The site on this Eubacteriales sensor histidine kinase poses a mixed chemical problem. Its strands expose several glutamates, which are costly to bury without polar partners, while a neighbouring loop presents nonpolar phenylalanine and proline rings. The binder, a nanobody, had to accommodate both.

Target sequence: MQPLYKEAVRLSKLLRFYVEDLLNTGISDGYNMEIEIAPDAENAVLECDARLISRAVNNLVQNSIKHNPQGCEICISLAVSKNQLILAVTDNGTGLSAEKLQELEEKPHYMESTDERLDLRHGLGLLIVGQVAATHNGDFKLSNAFPQGCEATLIFPYILDKQANFADL

Starting nanobody: QVQLQESGGGLVQAGGSLRLSCAASGFTVSGKGMGWYRQAPGKEREFVAWIWGSGSTKYADSVKGRFTISRDNAKNTVYLQMNSLKPEDTAVYYCARKDPAGGGRSHYWGQGTQVTVSS

The predicted pose of the binder on its target:
């Protein structure tokens, strides 16, 4: 594991840069990217390793692409709710079977099966996304979205009222 | 602020057609996931149709082939064309937009428009 380097990061800027970079380097035909930053999350600052957060987000985006070869719409969102900062990657693809959801919720040794670890070109596997969340005192949740698709959510503890004093990041 | 205003409901005979409109204000409908739900008296609100920012659509099984959702970006409006209406389509129809703070199940809602299909 590389050394953890946390700094004050304005997540809205990080996410917009990620999306801009992805679009500039090219996303395959049939995939559309959307970003939704809630107004109360616009100036949100998280103490985090920006590299690891960006890699986790890319891993989630690449997972949506991998599981939806026919194409899909992918939305990266940032919001604040009840002292939590919520970063989600949602697609409108086929979603996950109940069996797969159960497998992903079981202990990590079940997630150490092979295929996601072999996808090194597109970032870390879903186990690694969970580890990035944990090292930032957060949580990682994977669920199906309504009316269809998959939603991957990183949830961080967050106190909103300190943002404005450090917004110049 | 986000506001959704439904219109176009009314009384129609079975087999007839109606077009519902959802005029949006406080945001631009282009590129946004939006949809329609309905609620009959004494029942839970149920999914009817959804359109994603890309233009992809999804329908409840009970309305497939009869209902069509579409979007007019210039008018900032989403439509539900309802053909071959049946008495079981009688309900209040609600326009919905995804609320990014609430996960996949949270929506902003309009006030609803009544559709009544007589036999």
């Amino acid at each position: 594991m590389q050394p953890l380097y946390k700094e004050a990061v304005r997540l809205s800027k990080l996410l917009r840069f990620y999306v801009e970079d992805l679009l500039n380097t090219g996303i395959s035909d049939g995939y559309n990217m959307e970003i939704e930053i809630a107004p109360d999350a616009e100036n949100a600052v998280l103490e985090c390793d920006a590299r690891l957060i960006s890699r986790a987000v890319n891993n989630l985006v690449q997972n949506s692409i991998k599981h939806n070869p026919q194409g899909c719409e992918i939305c990266i969102s940032l919001a604040v709710s009840k002292n939590q900062l919520i970063l989600a990657v949602t697609d409108n693809g086929t979603g996950l079977s109940a069996e797969k959801l159960q497998e992903l919720e079981e202990k990590p040794h079940y997630m150490e099966s092979t295929d996601e670890r072999l996808d090194l070109r597109h970032g870390l596997g879903l186990l690694i996304v969970g580890q990035v969340a944990a090292t930032h005192n957060g949580d990682f949740k994977l669920s199906n979205a309504f009316p269809q698709g998959c939603e991957a959510t990183l949830i961080f503890p967050y106190i909103l009222d300190k943002q404005a004093n450090f917004a110049d990041l | 602020q986000v506001q959704l205003q439904e219109s176009g409901g009314g009384l129609v005979q079975a087999g007839g057609s109606l077009r519902l409109s959802c005029a949006a204000s406080g945001f631009t409908v282009s590129g946004k996931g939006m949809g329609w739900y309905r609620q009959a008296p004494g029942k839970e609100r149920e999914f009817v149709a959804w359109i994603w920012g890309s233009g992809s659509t999804k329908y409840a099984d009970s309305v497939k082939g009869r209902f069509t959702i579409s979007r007019d970006n210039a008018k900032n409006t989403v439509y539900l064309q309802m053909n071959s209406l049946k008495p079981e389509d009688t309900a209040v129809y609600y326009c919905a937009r995804k609320d990014p703070a609430g996960g996949g199940r949270s929506h902003y809602w309009g006030q609803g428009t009544q559709v009544t299909v007589s036999s």

All structures and outcomes here were computed from predictions of the interface, not measured. Numbering is sequential along each chain rather than following an antibody scheme.

At the start, the binder's Tyr37, Phe47, Trp50, Trp52 and Lys58 gathered around the target loop from Phe146 to Gln148. Binder Gly53 and Ser54 hydrogen-bonded to target Glu73, while binder Lys32 and Arg97 formed salt bridges with target Glu36.

## Variant 1: position 58

With lysine 58 to tyrosine, the binder was predicted to grip the target worse than the start. This CDR2 lysine had rested against target Pro147 and Gln148, hydrogen-bonding to the latter. The variant could not be placed reliably, so the tyrosine's contacts were unknown.

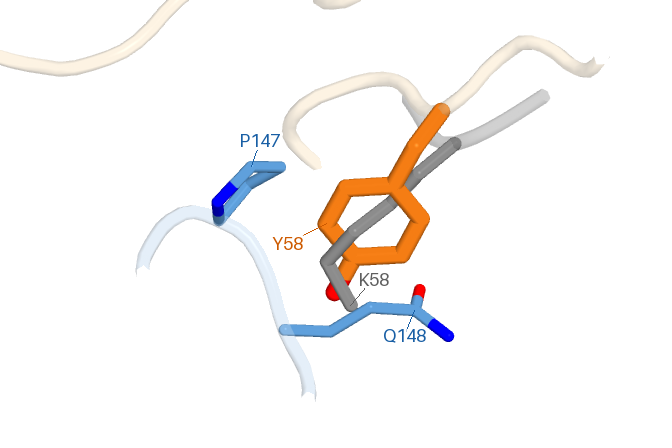
Lysine 58 to tyrosine beside target Pro147 and Gln148, with the old side chain gray, the new one orange and target residues blue. These views use one predicted model apiece and draw its polar contacts as dashes; some don't hold up in repeat predictions, and the text doesn't count them.

## Variant 2: position 98

The predicted affinity of the lysine 98 to leucine variant sank below that of the start, which remained the running best. The CDR3 lysine had only grazed target Thr90 and Glu151. Removing a positive charge near a glutamate may have hurt, but there was no trustworthy pose to confirm that.

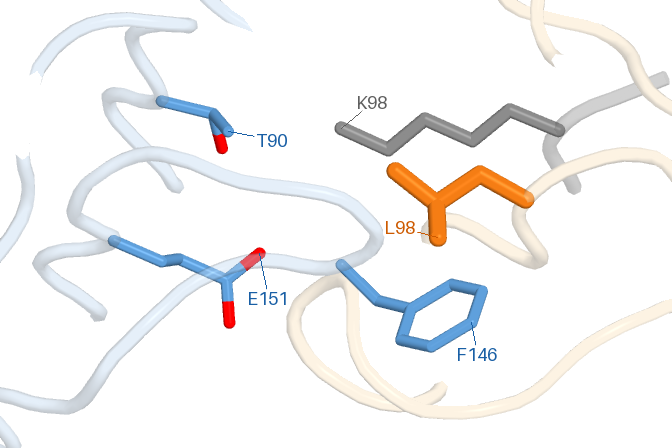
Lysine 98 to leucine near target Thr90, Phe146 and Glu151.

## Variant 3: positions 98 and 104

With lysine 98 to arginine and glycine 104 to serine, the modelled complex seemed far more tightly bound. Both CDR3 positions had made only marginal contact. Arg98 now formed a salt bridge with target Glu151 and a hydrogen bond to Ser77, plausibly helped by its longer reach and multiple donors. Ser104 lay against target Ala145 and Phe146, hydrogen-bonded to the Phe146 backbone, and used its own backbone to bond to Glu151.

Neither edit was tested alone, so the credit could not be divided. Both were carried forward.

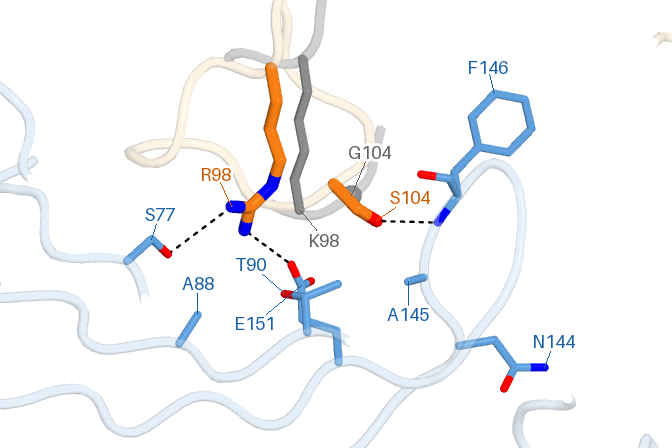
Lysine 98 to arginine and glycine 104 to serine, with target residues including Ser77, Ala145, Phe146 and Glu151.

## Variant 4: position 101

Changing alanine 101 to threonine gave a worse predicted binder than the running best. Either residue, in CDR3, only skimmed target Ala79, Val80, Ser81 and Ile86, and binder Ser54 gained packing against target Glu73. The contacts did not explain the decline.

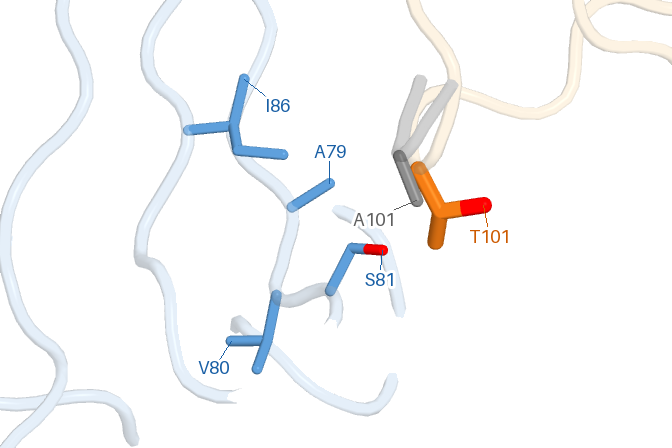
Alanine 101 to threonine near target Ala79, Val80, Ser81 and Ile86.

## Variant 5: positions 50 and 58

With tryptophan 50 to aspartate and lysine 58 to glutamate, the binder was expected to grip far worse. Asp50 scarcely reached target Pro147, where the tryptophan had packed, and Glu58 traded Pro147 and Gln148 for a hydrogen bond to target Asn92. Elsewhere in CDR2, Trp52 also let go of Pro147 and Gln148. Lost loop coverage and two new negative charges near an acidic surface were both plausible causes.

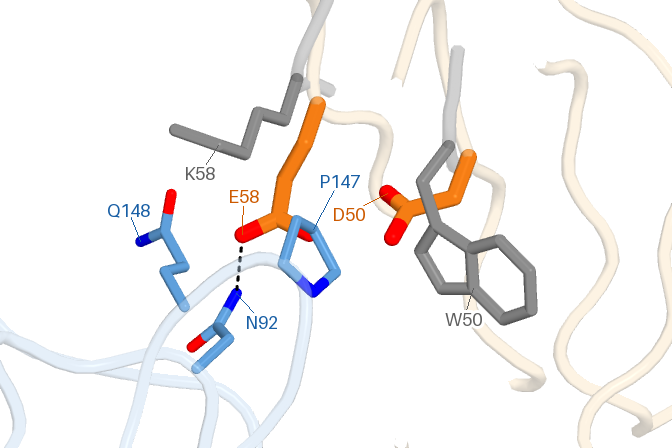
Tryptophan 50 to aspartate and lysine 58 to glutamate, with target Asn92, Pro147 and Gln148.

## Variant 6: position 52

For tryptophan 52 to glutamine, computed affinity fell far below the running best. The CDR2 indole had spanned target Glu73, Asn92, Pro147 and Gln148. No dependable pose emerged, but a smaller, flexible amide presumably could not replace that broad, flat surface.

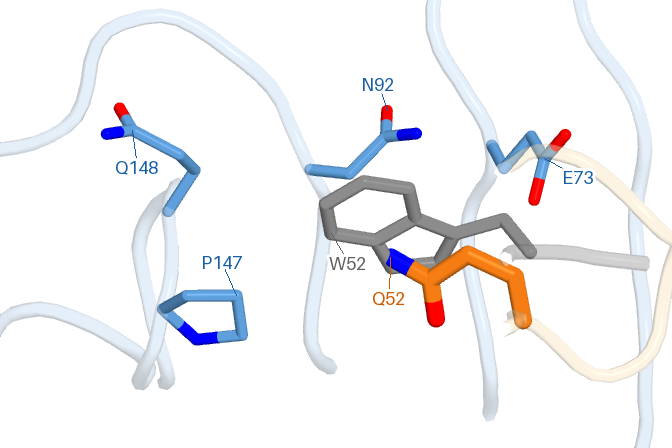
Tryptophan 52 to glutamine among target Glu73, Asn92, Pro147 and Gln148.

## Variant 7: position 54

With serine 54 to glycine, the complex was predicted to be more tightly bound. The serine had touched target Asn32 and bonded to Glu73 through both side chain and backbone. Glycine kept only the backbone bond, but binder Gly55 and Ser56 added backbone bonds to Glu73, and the Ser56 hydroxyl joined in. Glycine's conformational freedom probably let CDR2 curl around the carboxylate. This became the running best.

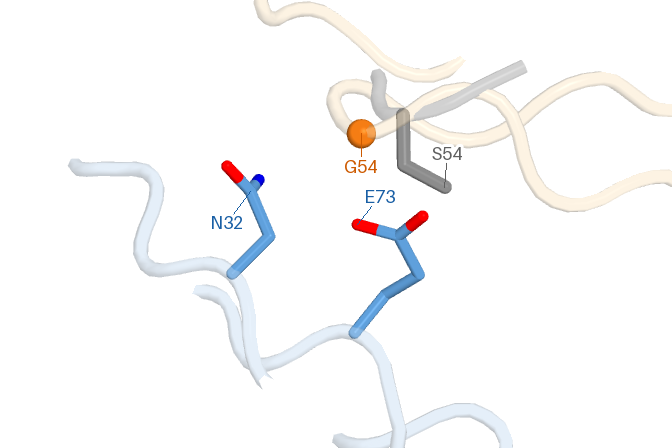
Serine 54 to glycine beside target Asn32 and Glu73.

## Variant 8: positions 58 and 98

Combining lysine 58 to leucine with arginine 98 to lysine made a far worse binder in the prediction. Leu58 stayed against target Pro147 and Gln148 but lost the Gln148 hydrogen bond. Lys98 kept the salt bridge to target Glu151 and bonded to Thr90 instead of Ser77. Binder Pro100 and Ser104 also lost packing against target Ala79 and Phe146, respectively. This variant alone could not assign the blame.

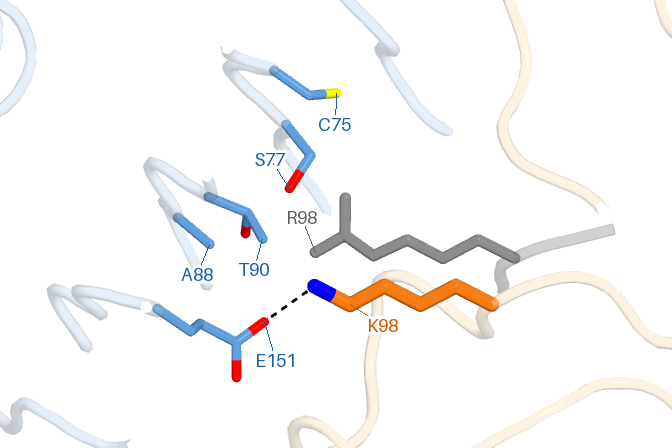
The arginine 98 to lysine edit, with target residues including Ser77, Thr90 and Glu151.

## Variant 9: positions 32 and 52

With lysine 32 to serine and tryptophan 52 to arginine, the modelled grip was far worse, and the binder's placement was uncertain. In the running best, Lys32 of CDR1 only brushed target Glu34 and Ile35, whereas Trp52 packed broadly. Given variant 6, losing the tryptophan was the likelier cause, though the serine could have contributed.

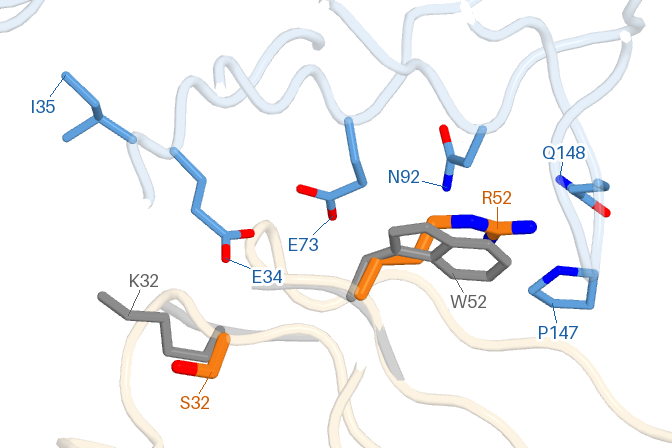
Lysine 32 to serine and tryptophan 52 to arginine, laid onto the earlier design's pose near target Glu34, Ile35, Glu73, Asn92, Pro147 and Gln148.

## Variant 10: position 55

The glycine 55 to isoleucine variant's predicted affinity stayed about level with the running best. This CDR2 position bonded to target Glu73 through its backbone either way, and binder Gly53 gained a similar bond. The added side chain seemed tolerated without finding useful packing, and it was not kept.

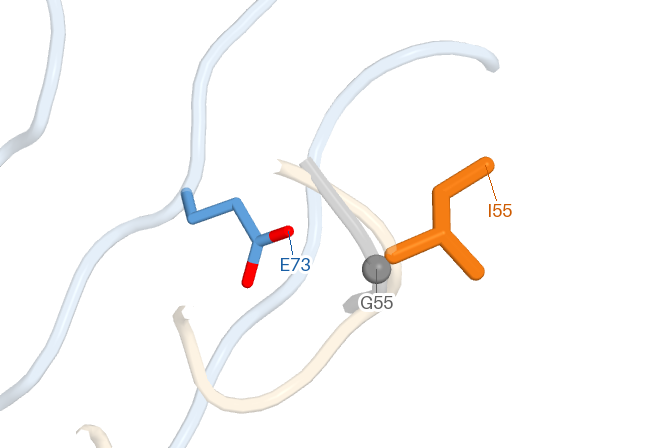
Glycine 55 to isoleucine beside target Glu73.

## Variant 11: position 98

With arginine 98 to isoleucine, the computed complex seemed far more loosely bound. The salt bridge to target Glu151 and hydrogen bond to Ser77 gave way to a glancing contact with Phe146. Binder Pro100 and Arg105 also lost packing against target Ala79 and Phe146, respectively. As with leucine earlier, a hydrocarbon appeared ill suited to this polar spot.

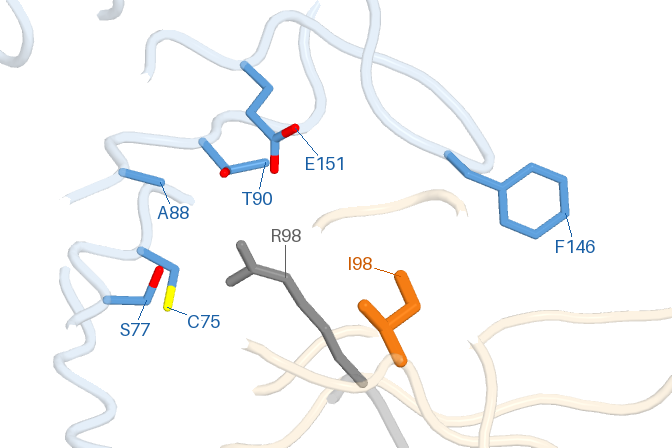
Arginine 98 to isoleucine, with target residues including Ser77, Phe146 and Glu151.

## Variant 12: positions 53 and 54

Glycine 53 to histidine plus glycine 54 to histidine was predicted to be a roughly neutral change. His53 settled against target Glu34 and Cys75, His54 against Asn32 and Glu73, and both backbones bonded to Glu73. Binder Arg98 lost its bond to target Ser77. The extra packing may have been offset by lost glycine flexibility, and neither edit was kept.

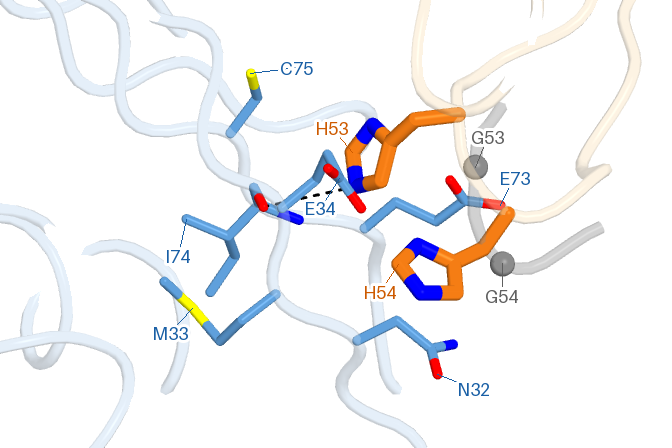
Glycines 53 and 54 to histidine, with target residues including Asn32, Glu34, Glu73 and Cys75.

## Variant 13: position 53

With glycine 53 to isoleucine, the binder was predicted to hold the target less well. Where glycine had made little contact, isoleucine pressed against target Asn32, Met33 and Glu34, and gains elsewhere included a salt bridge from binder Lys32 to target Glu36. However, binder Gly55 and Ser56 lost their backbone bonds to target Glu73, and binder Lys58 its packing against Gln148. The branched side chain probably disturbed CDR2 more than the new contacts repaid.

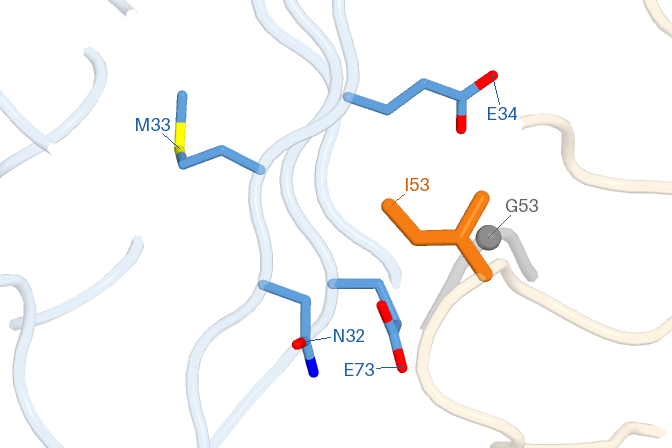
Glycine 53 to isoleucine near target Asn32, Met33, Glu34 and Glu73.

## Variant 14: position 58

For lysine 58 to leucine alone, expected affinity dropped far below the running best. Packing against target Pro147 and Gln148 survived, but the Gln148 hydrogen bond did not. That pointed to lysine's amino group, as a donor, a charge or both. This edit could have accounted for variant 8, leaving the cost of lysine at position 98 unresolved.

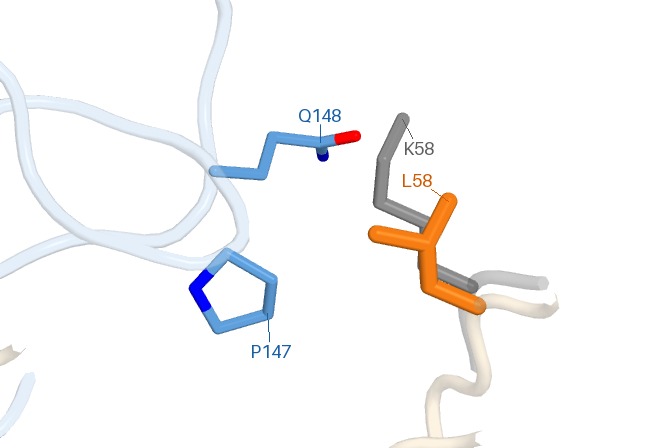
Lysine 58 to leucine beside target Pro147 and Gln148.

## Variant 15: position 33

With glycine 33 to glutamine, the modelled complex seemed more tightly bound, and the edit was kept. This CDR1 position exchanged a faint contact with target Glu34 for faint ones with Cys75 and Thr90. Binder Gly53 gained a backbone bond to target Glu73, while binder Arg98 lost its bond to Ser77. Glutamine's own contacts did not explain the gain, which may have been indirect.

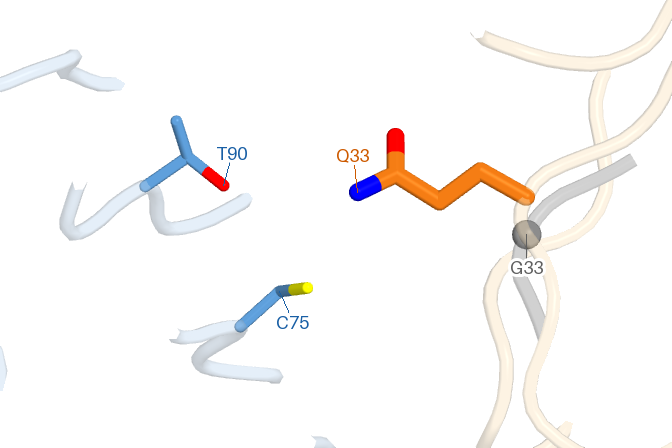
Glycine 33 to glutamine near target Cys75 and Thr90.

## What the predictions favored

The best design overall carried glycine 33 to glutamine, serine 54 to glycine, lysine 98 to arginine and glycine 104 to serine. It was predicted to bind far better than the start, with a confidently modelled interface.

Final nanobody: QVQLQESGGGLVQAGGSLRLSCAASGFTVSGKQMGWYRQAPGKEREFVAWIWGGGSTKYADSVKGRFTISRDNAKNTVYLQMNSLKPEDTAVYYCARRDPAGGSRSHYWGQGTQVTVSS

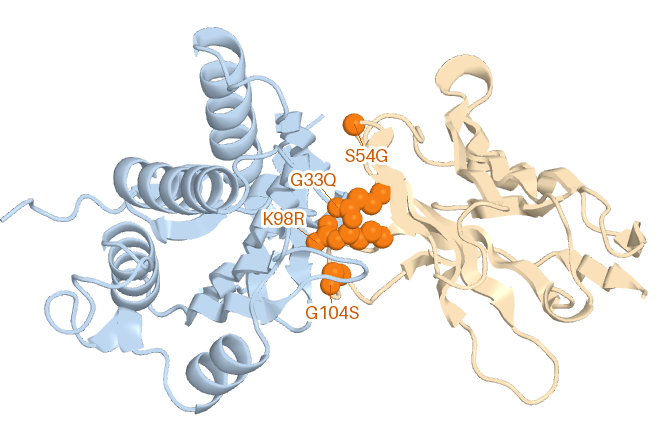
The whole final complex, with the target pale blue, the binder pale orange and side chains that differ from the start as orange spheres.

Around the target loop from Phe146 to Gln148, the predictions favored a broad aromatic at binder position 52 and a hydrogen-bonding lysine at 58. Binder Tyr37, Phe47 and Trp50 added aromatic cover, though none was tested alone.

For the target's glutamates, the favored design supplied polar partners: Arg97 for Glu36, Arg98 and the Ser104 backbone for Glu151, and the backbone of residues 53 to 56 for Glu73. Glycine was preferred over serine at binder position 54, and glutamine over glycine at 33.

The binder edits to avoid, by these predictions, were replacing Trp52 or Lys58, putting an aliphatic residue at 98, and introducing isoleucine at 53 or threonine at 101. Extra bulk at positions 53 to 55 was neutral at best, so the predictions favored a compact turn there, free to offer its backbone to target Glu73.